The surface this antibody Fv covers, on a thioredoxin family protein from Actinomycetota, is a patchwork of helix, strand and loop. A neighbouring phenylalanine and tryptophan offer broad rings to pack against, with polar and charged side chains nearby. Nothing here has been measured: the structures are predictions, and every binding outcome is inferred from them.

Target sequence: MSQTVITVFSRHGCHLCDVAVETLESMKVELDYSIDIKYIDGDAELENLYGEQVPVTQIDGEHHDFWRVDPERFRACLERHRQRQ

Starting antibody: VH: EVQLVESGGGLVQPGGSLKLSCAASGFDFRYRFMNWVRQAPGKGLEWVARILSKVFNYDTYYADSVKDRFTISRDDSKNTAYLQMNNLKTEDTAVYYCARLSSASTPALSYWGQGTLVTVSS VL: QTVVTQEPSLTVSPGGTVTLTCGSSTGAITDEHILNWVQQKPGQAPRGLIGSTKYKASGTPARFSGSLLGGKAALTLSGVQPEDEAEYYCLLMQVSPDVFGGGTKLTVL

Co-folded model of the target and the binder:
Amino acid sequence: MSQTVITVFSRHGCHLCDVAVETLESMKVELDYSIDIKYIDGDAELENLYGEQVPVTQIDGEHHDFWRVDPERFRACLERHRQRQ
Amino acid sequence: EVQLVESGGGLVQPGGSLKLSCAASGFDFRYRFMNWVRQAPGKGLEWVARILSKVFNYDTYYADSVKDRFTISRDDSKNTAYLQMNNLKTEDTAVYYCARLSSASTPALSYWGQGTLVTVSS
Amino acid sequence: QTVVTQEPSLTVSPGGTVTLTCGSSTGAITDEHILNWVQQKPGQAPRGLIGSTKYKASGTPARFSGSLLGGKAALTLSGVQPEDEAEYYCLLMQVSPDVFGGGTKLTVL
Repeated sequence: MSQTVITVFSRHGCHLCDVAVETLESMKVELDYSIDIKYIDGDAELENLYGEQVPVTQIDGEHHDFWRVDPERFRACLERHRQRQ
Repeated sequence: EVQLVESGGGLVQPGGSLKLSCAASGFDFRYRFMNWVRQAPGKGLEWVARILSKVFNYDTYYADSVKDRFTISRDDSKNTAYLQMNNLKTEDTAVYYCARLSSASTPALSYWGQGTLVTVSS
Repeated sequence: QTVVTQEPSLTVSPGGTVTLTCGSSTGAITDEHILNWVQQKPGQAPRGLIGSTKYKASGTPARFSGSLLGGKAALTLSGVQPEDEAEYYCLLMQVSPDVFGGGTKLTVL
């Protein structure tokens, strides 16, 4: 059974991205997931897709949120995701 | 050059309907969130609606004042966003702008159209 | 319902310095919030000046700067020019809703 992976599309120097990662780190042990940060800097396709929306978060590759991570909403979405597995 | 051009405004009676269009050019419309913002005569700006890009499932969001009466949509093949306005009220009288508002970590790039006037009057 | 509050009007002399503020009814505005500034000159469409509190949009003059100040967002104009006479809106962006402030009318005399 593989651990849930939270993907964060991010940009270097993105303060909102840093806040979102800090929020996810604060719940990581309790909720038992890993964080995979994907930087979009210099990747034209990713910058086109996400450049105005970073941070963009996904739960096991499924879209979660953009611009921020709300802890209560994230917990609820993660629970629903795990119940569907 | 980024351009947003609104059309479809006009005079309508209370309870009537209008559909606004926002034609976009100069950027890849497919990957951008699109917004409608309105400004009543002599008043400030009020956000109306947002439609997300395809990668975010075209999800839609509305101000409470227009929820269930207005529908935002888009046609990526025509580079056009739409605002279907039903059951119009006199308080919906405004210039309607389409806008591409950015937020995220990058410097904000906000592109606005010239606006189209909607007048709701008996 | 979130209410975003700005000074209704401010006056500044050409060459002077003025600071516009933007507060939220839900509490302090912090670096976790997405706060934009929008300029609207008389008879014109709005244009974006500053996003995410401090990042200038392309074409925003150097005399404009954005910051956080005492739990509010702030837009500071240093060396104000006559063409800066406009209405300035702050915008608190969220997934939904976006909330504009009431606007500050800046008069340059």

Antibody residues are labelled heavy or light and numbered sequentially along each chain; unlabelled residues belong to the target. At the start, the heavy chain covers the stretch from N48 to Q53, the light chain meets helical H15, L16 and V19, and both reach F66 and W67. Each design modifies the best one so far, the working design.

The first design pairs heavy F56L with light M93W. Heavy F56, in CDR-H2, lies against Y50, Q53, V56, H63 and F66, while light M93, in CDR-L3, rests on W67. Predicted binding is far weaker, and the antibody can no longer be placed reliably. Leucine may fail to fill the ring's space, or tryptophan may crowd W67; the two effects cannot be separated.

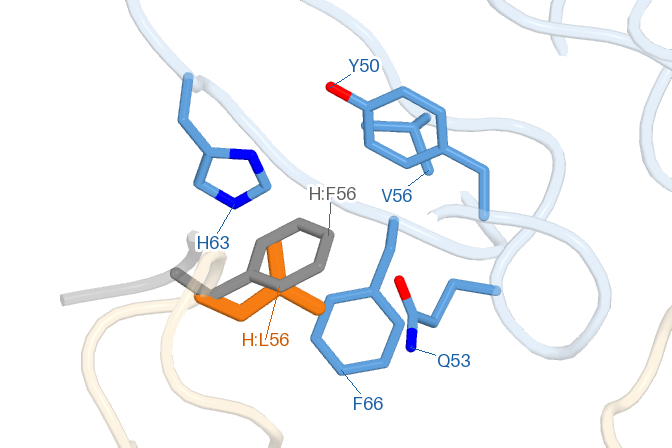
Heavy F56L beside Y50, Q53, V56, H63 and F66, with the old side chain gray, the new one orange and target residues blue. Dashes in these pictures mark polar contacts in a single prediction; the description keeps to bonds found in a majority of the models.

Next come heavy F33R, R50M and S105L with light Q94R. Heavy F33, in CDR-H1, contacts Q53, F66 and W67, and heavy S105 touches C14. Light Q94 grazes W67, and heavy R50 has no consistent partner. The result is a large predicted loss, with no trustworthy structure to inspect. Putting a charge where a ring met aromatic neighbours is one plausible cause.

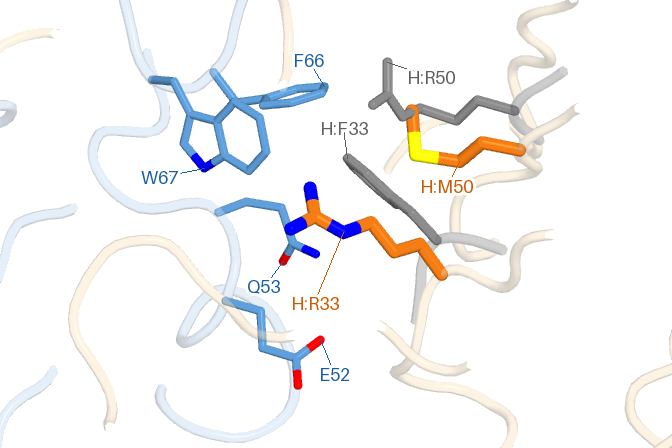
Heavy F33R and R50M near E52, Q53, F66 and W67.

Heavy A104K lengthens a CDR-H3 residue that only brushes G51 and E52. Predicted affinity increases, and this becomes the working design. The lysine makes a backbone hydrogen bond with R11, a new link to a target loop that may explain the gain.

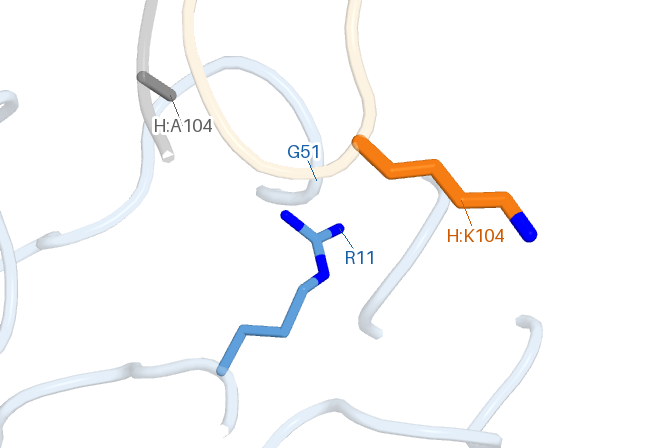
Heavy A104K near R11 and G51, with the earlier antibody overlaid on the new pose.

In CDR-H2, heavy L52A trims a leucine that leans on F66. The antibody is more likely to bind, by the model, so the alanine stays. It has no lasting contact with the target, and heavy F33 loses W67, so the contacts do not explain the gain. Perhaps the smaller side chain lets its neighbours settle.

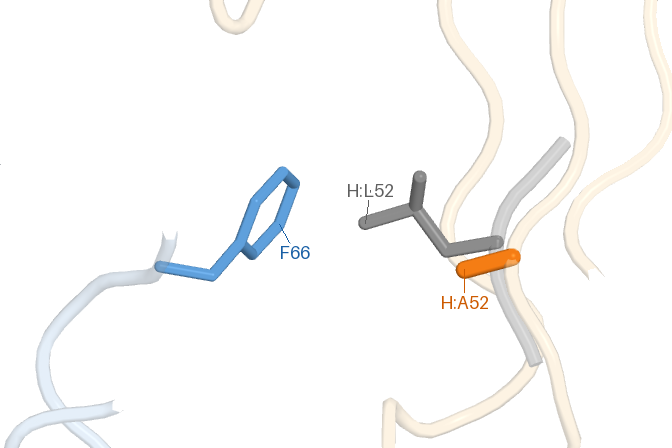
Heavy L52A beside F66.

Light D31S replaces a CDR-L1 aspartate that touches H15 and hydrogen bonds to it. Predicted binding is essentially unchanged, and the aspartate remains. Serine makes the same contacts, suggesting that the negative charge is dispensable.

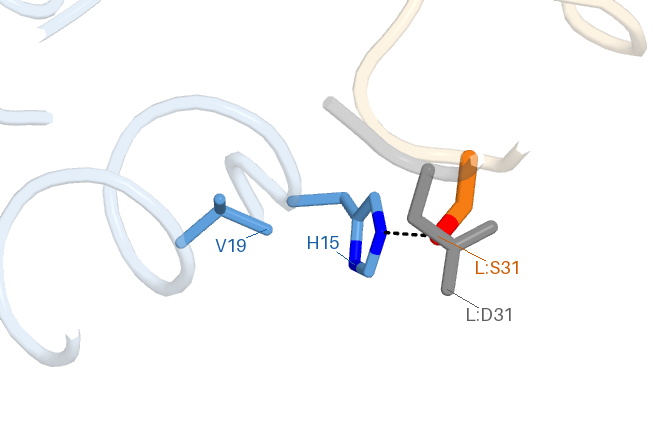
Light D31S near H15 and V19.

Heavy S102G removes a CDR-H3 side chain that now just skims E52. Predicted affinity holds steady, and the substitution is not kept. Glycine has no regular partner; heavy R50, L101 and P107 come away from W67, while light V95 picks up R68. These shifts may offset each other.

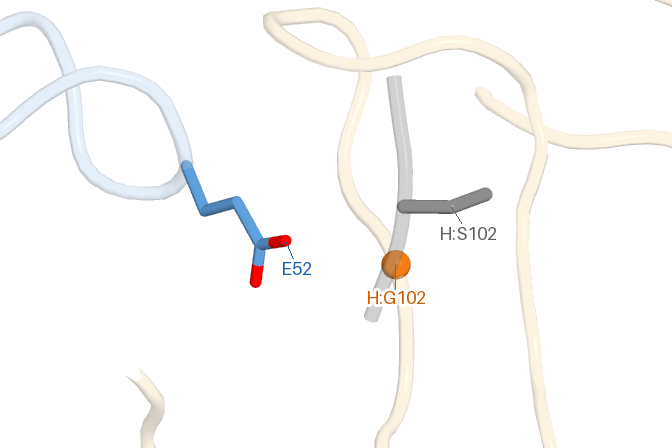
Heavy S102G beside E52.

Heavy Y31R changes the CDR-H1 tyrosine lying across helical N48 and L49. This is predicted to diminish binding, and the tyrosine stays. Arginine retains N48 but misses L49, as heavy V55 now does too. A flat ring probably covers that leucine better than a flexible, charged chain.

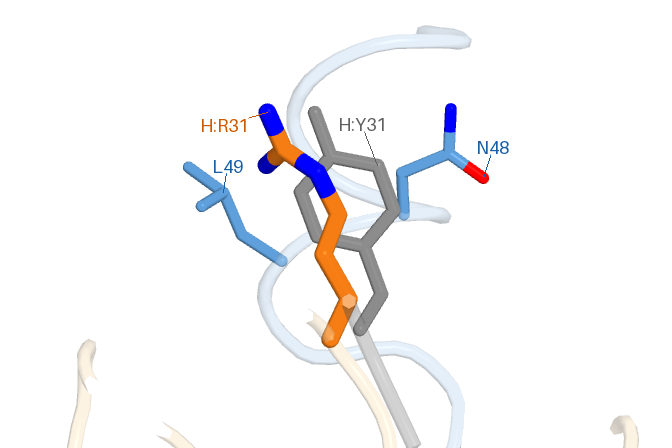
Heavy Y31R against N48 and L49.

Another design combines heavy R32Y, V55L and L101I with light D31T. Heavy R32 forms a salt bridge with E52, heavy V55 touches L49 and Y50, heavy L101 meets W67, and light D31 bonds to H15. Predicted affinity decreases, and the set is dropped. The new residues keep their neighbours, and threonine adds a backbone hydrogen bond with H15. But E52 loses its salt bridges to heavy R32 and heavy R100, and heavy F56 leaves Y50. The uncompensated glutamate is a likely culprit, though no substitution here is isolated as the cause.

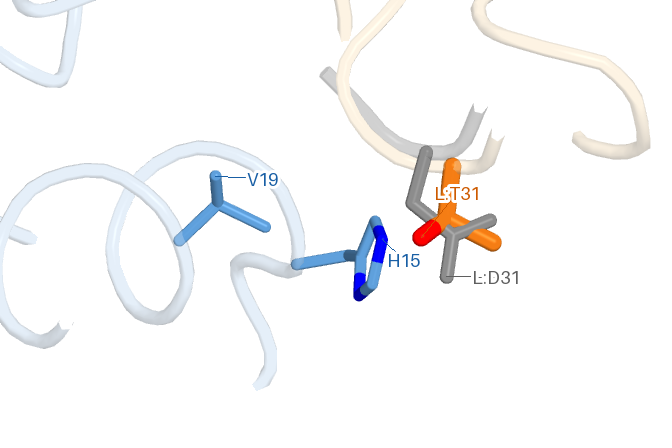
Light D31T near H15 and V19.

Heavy F33N and R50V alter the ring against Q53 and F66 and an arginine that now rests on W67. This design is far less likely to bind, by the model, and yields no dependable pose. Both side chains shrink, which may strip support from the target's aromatic pair.

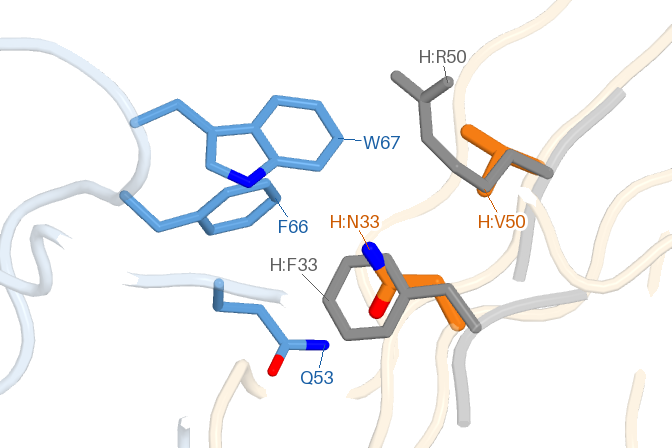
Heavy F33N and R50V near Q53, F66 and W67.

Heavy Y31L puts an aliphatic side chain in place of the tyrosine on N48 and L49. It brings a predicted loss. Leucine reaches only N48, and heavy R32 stops packing against E52. Since arginine also misses L49, the ring's shape seems to matter more than hydrophobicity alone.

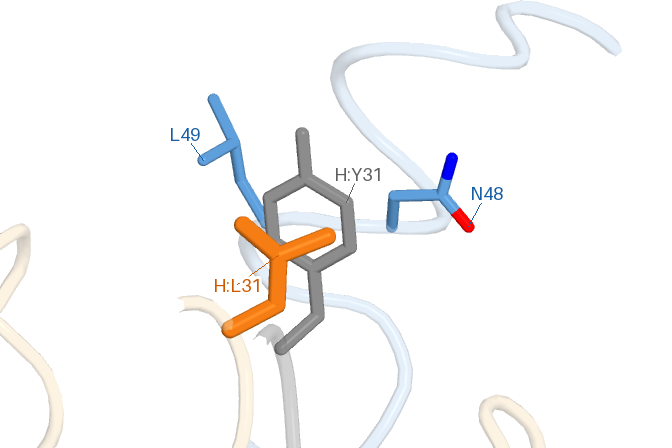
Heavy Y31L against N48 and L49.

Light D31Y swaps the aspartate bonded to H15 for a large ring. Predicted affinity stays about level, leaving the working design as it is. Tyrosine still lies against H15 and makes a backbone hydrogen bond with it, so this position appears to have room to spare.

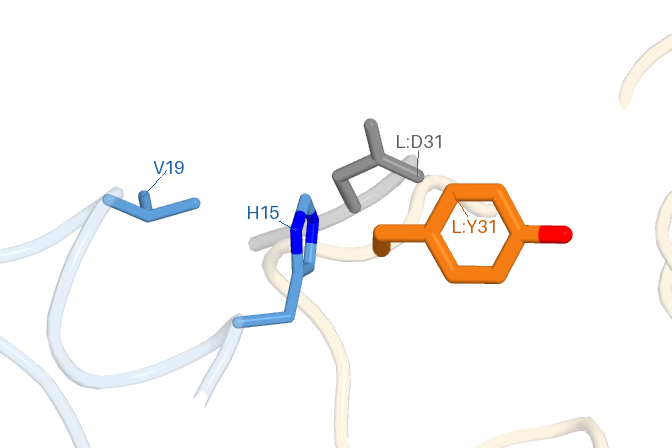
Light D31Y near H15 and V19.

Heavy V55P arrives together with light M93L, Q94A and V95P in CDR-L3. Beforehand, heavy V55 contacts L49 and Y50, light M93 sits on W67, light Q94 grazes it, and light V95 meets F66. Predicted binding is stronger, and all four are carried forward. Light L93 holds W67, light A94 still brushes it, and light P95 spans F66, W67 and R68. Heavy P55 only skims the target, while heavy D28 and R32 gain hydrogen bonds to N48, the latter giving up its packing on E52. Prolines may steady both loops in suitable shapes, but the credit belongs to the group.

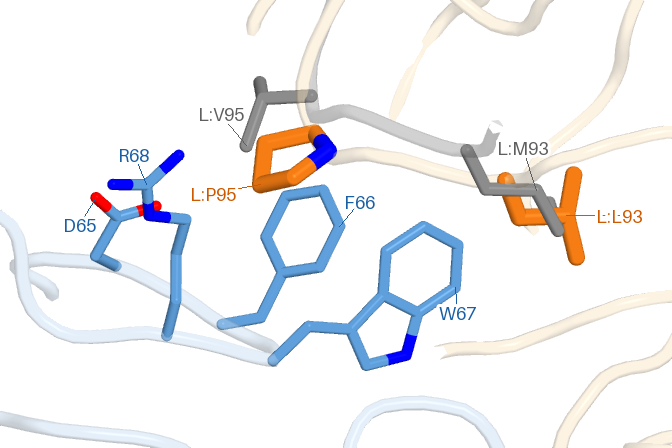
Light V95P and M93L near D65, F66, W67 and R68.

Further along CDR-L3, light S96R and P97S change residues with no stable hold on the target. The pair is predicted to boost binding and joins the working design. Light R96 forms a salt bridge with D65 and lies against R73, despite their like charges; light S97 stays unengaged. Light E32 gains a backbone hydrogen bond with R68, while light P95 releases R68 and heavy Y61 leaves F66. The salt bridge plausibly outweighs the repulsion, though removing the proline could also help.

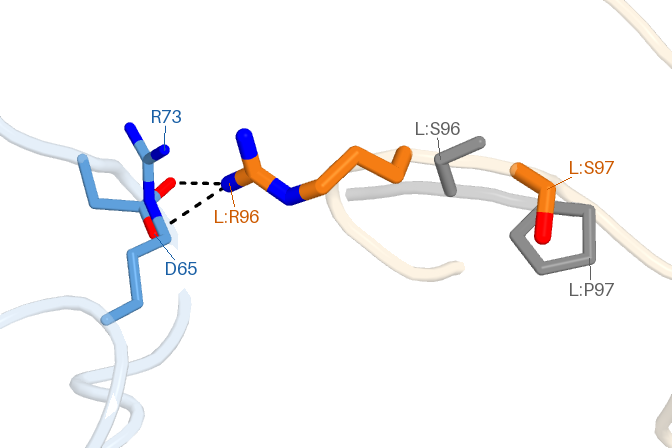
Light S96R and P97S near D65 and R73.

Light K56R exchanges one positive residue for another in CDR-L2, away from the target. There is no appreciable predicted change, and lysine is retained. Arginine finds no partner either, which probably explains the indifference.

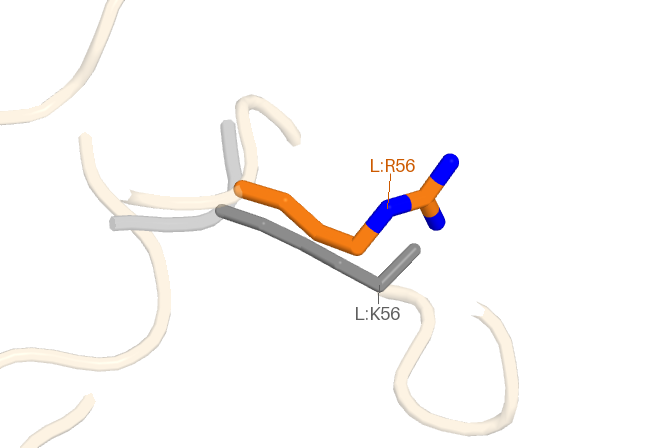
Light K56R, with no target residue close enough to show.

Light D31T is now tried alone, at an aspartate that by this stage only brushes H15 and L16. Predicted binding is much the same, so it is not adopted. Threonine hydrogen bonds to H15, but such a bond may do little more than replace one to water.

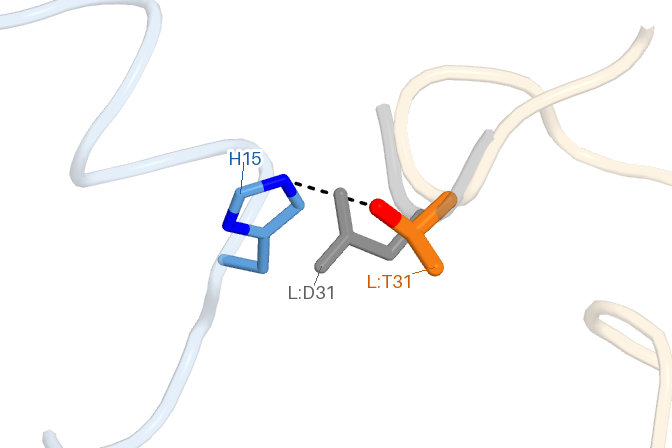
Light D31T beside H15.

Heavy Y31V is combined with light E32Q, I34T and R96L. Heavy Y31 covers N48 and L49, light E32 engages V19 and R68, light I34 bridges L16 and W67, and light R96 pairs with D65. Predicted affinity decreases, and none is kept. Heavy V31 misses L49, light Q32 moves to H15 and L16, light T34 disengages, and light L96 merely grazes R68. Light P95 also trades F66 for R68. Lost hydrophobic packing and the missing salt bridge could each contribute.

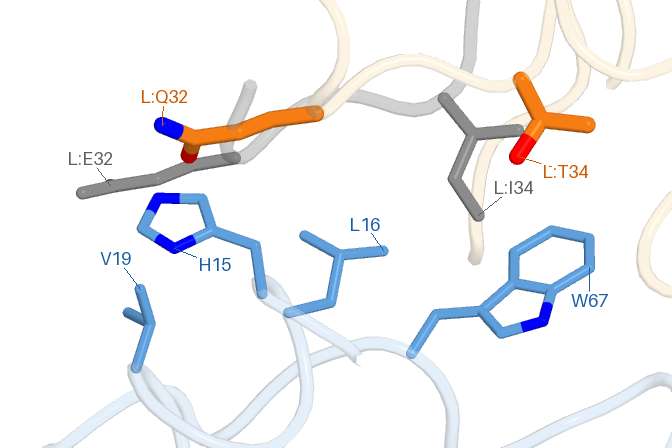
Light E32Q and I34T near H15, L16, V19 and W67.

Heavy F33Q puts an amide in place of the ring against Q53 and F66. Predicted binding is far weaker. Glutamine keeps Q53 but loses F66. Because this substitution stands alone, it suggests that the aromatic contact matters, in line with the mixed designs carrying arginine or asparagine here.

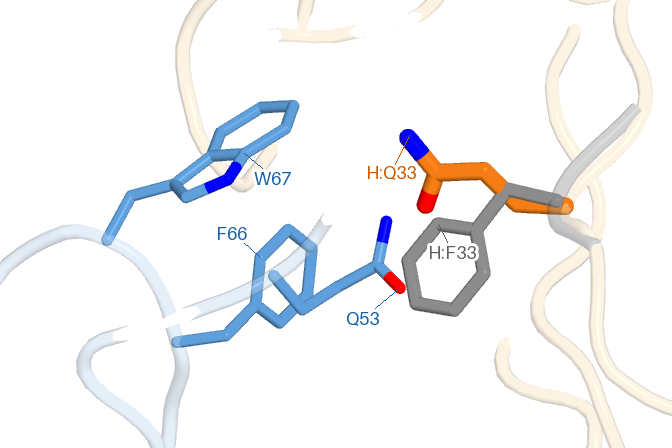
Heavy F33Q near Q53, F66 and W67.

The best design overall carries heavy L52A, V55P and A104K with light M93L, Q94A, V95P, S96R and P97S. Its predicted binding is far stronger than the starting antibody's, and its interface is modelled with confidence.

Final antibody: VH: EVQLVESGGGLVQPGGSLKLSCAASGFDFRYRFMNWVRQAPGKGLEWVARIASKPFNYDTYYADSVKDRFTISRDDSKNTAYLQMNNLKTEDTAVYYCARLSSKSTPALSYWGQGTLVTVSS VL: QTVVTQEPSLTVSPGGTVTLTCGSSTGAITDEHILNWVQQKPGQAPRGLIGSTKYKASGTPARFSGSLLGGKAALTLSGVQPEDEAEYYCLLLAPRSDVFGGGTKLTVL

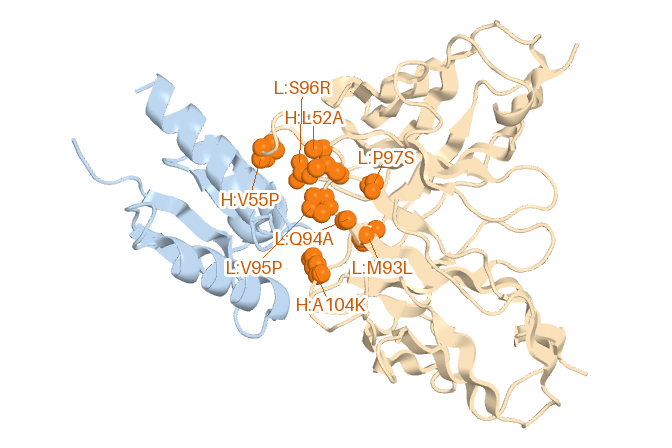
The whole final complex, with the target pale blue, the antibody pale orange and side chains that differ from the start as orange spheres.

For this target, the predictions favor hydrophobic cover over F66 and W67. That means a ring at heavy 33, probably another at heavy 56, and compact nonpolar side chains at light 34, 93 and 95. They also favor tyrosine at heavy 31 across N48 and L49, hydrogen bonds to N48, arginines at heavy 32 and 100 for E52, and an arginine at light 96 for D65. Alanine is preferred to leucine at heavy 52, and lysine to alanine at heavy 104, although its bond with R11 does not persist in the final model.

Light 31 accepts varied side chains without predicted benefit. The changes to avoid, by the model, are polar replacements for heavy F33 and removal of the ring at heavy 31. Evidence from combined substitutions also argues against stripping E52 or D65 of their positive partners.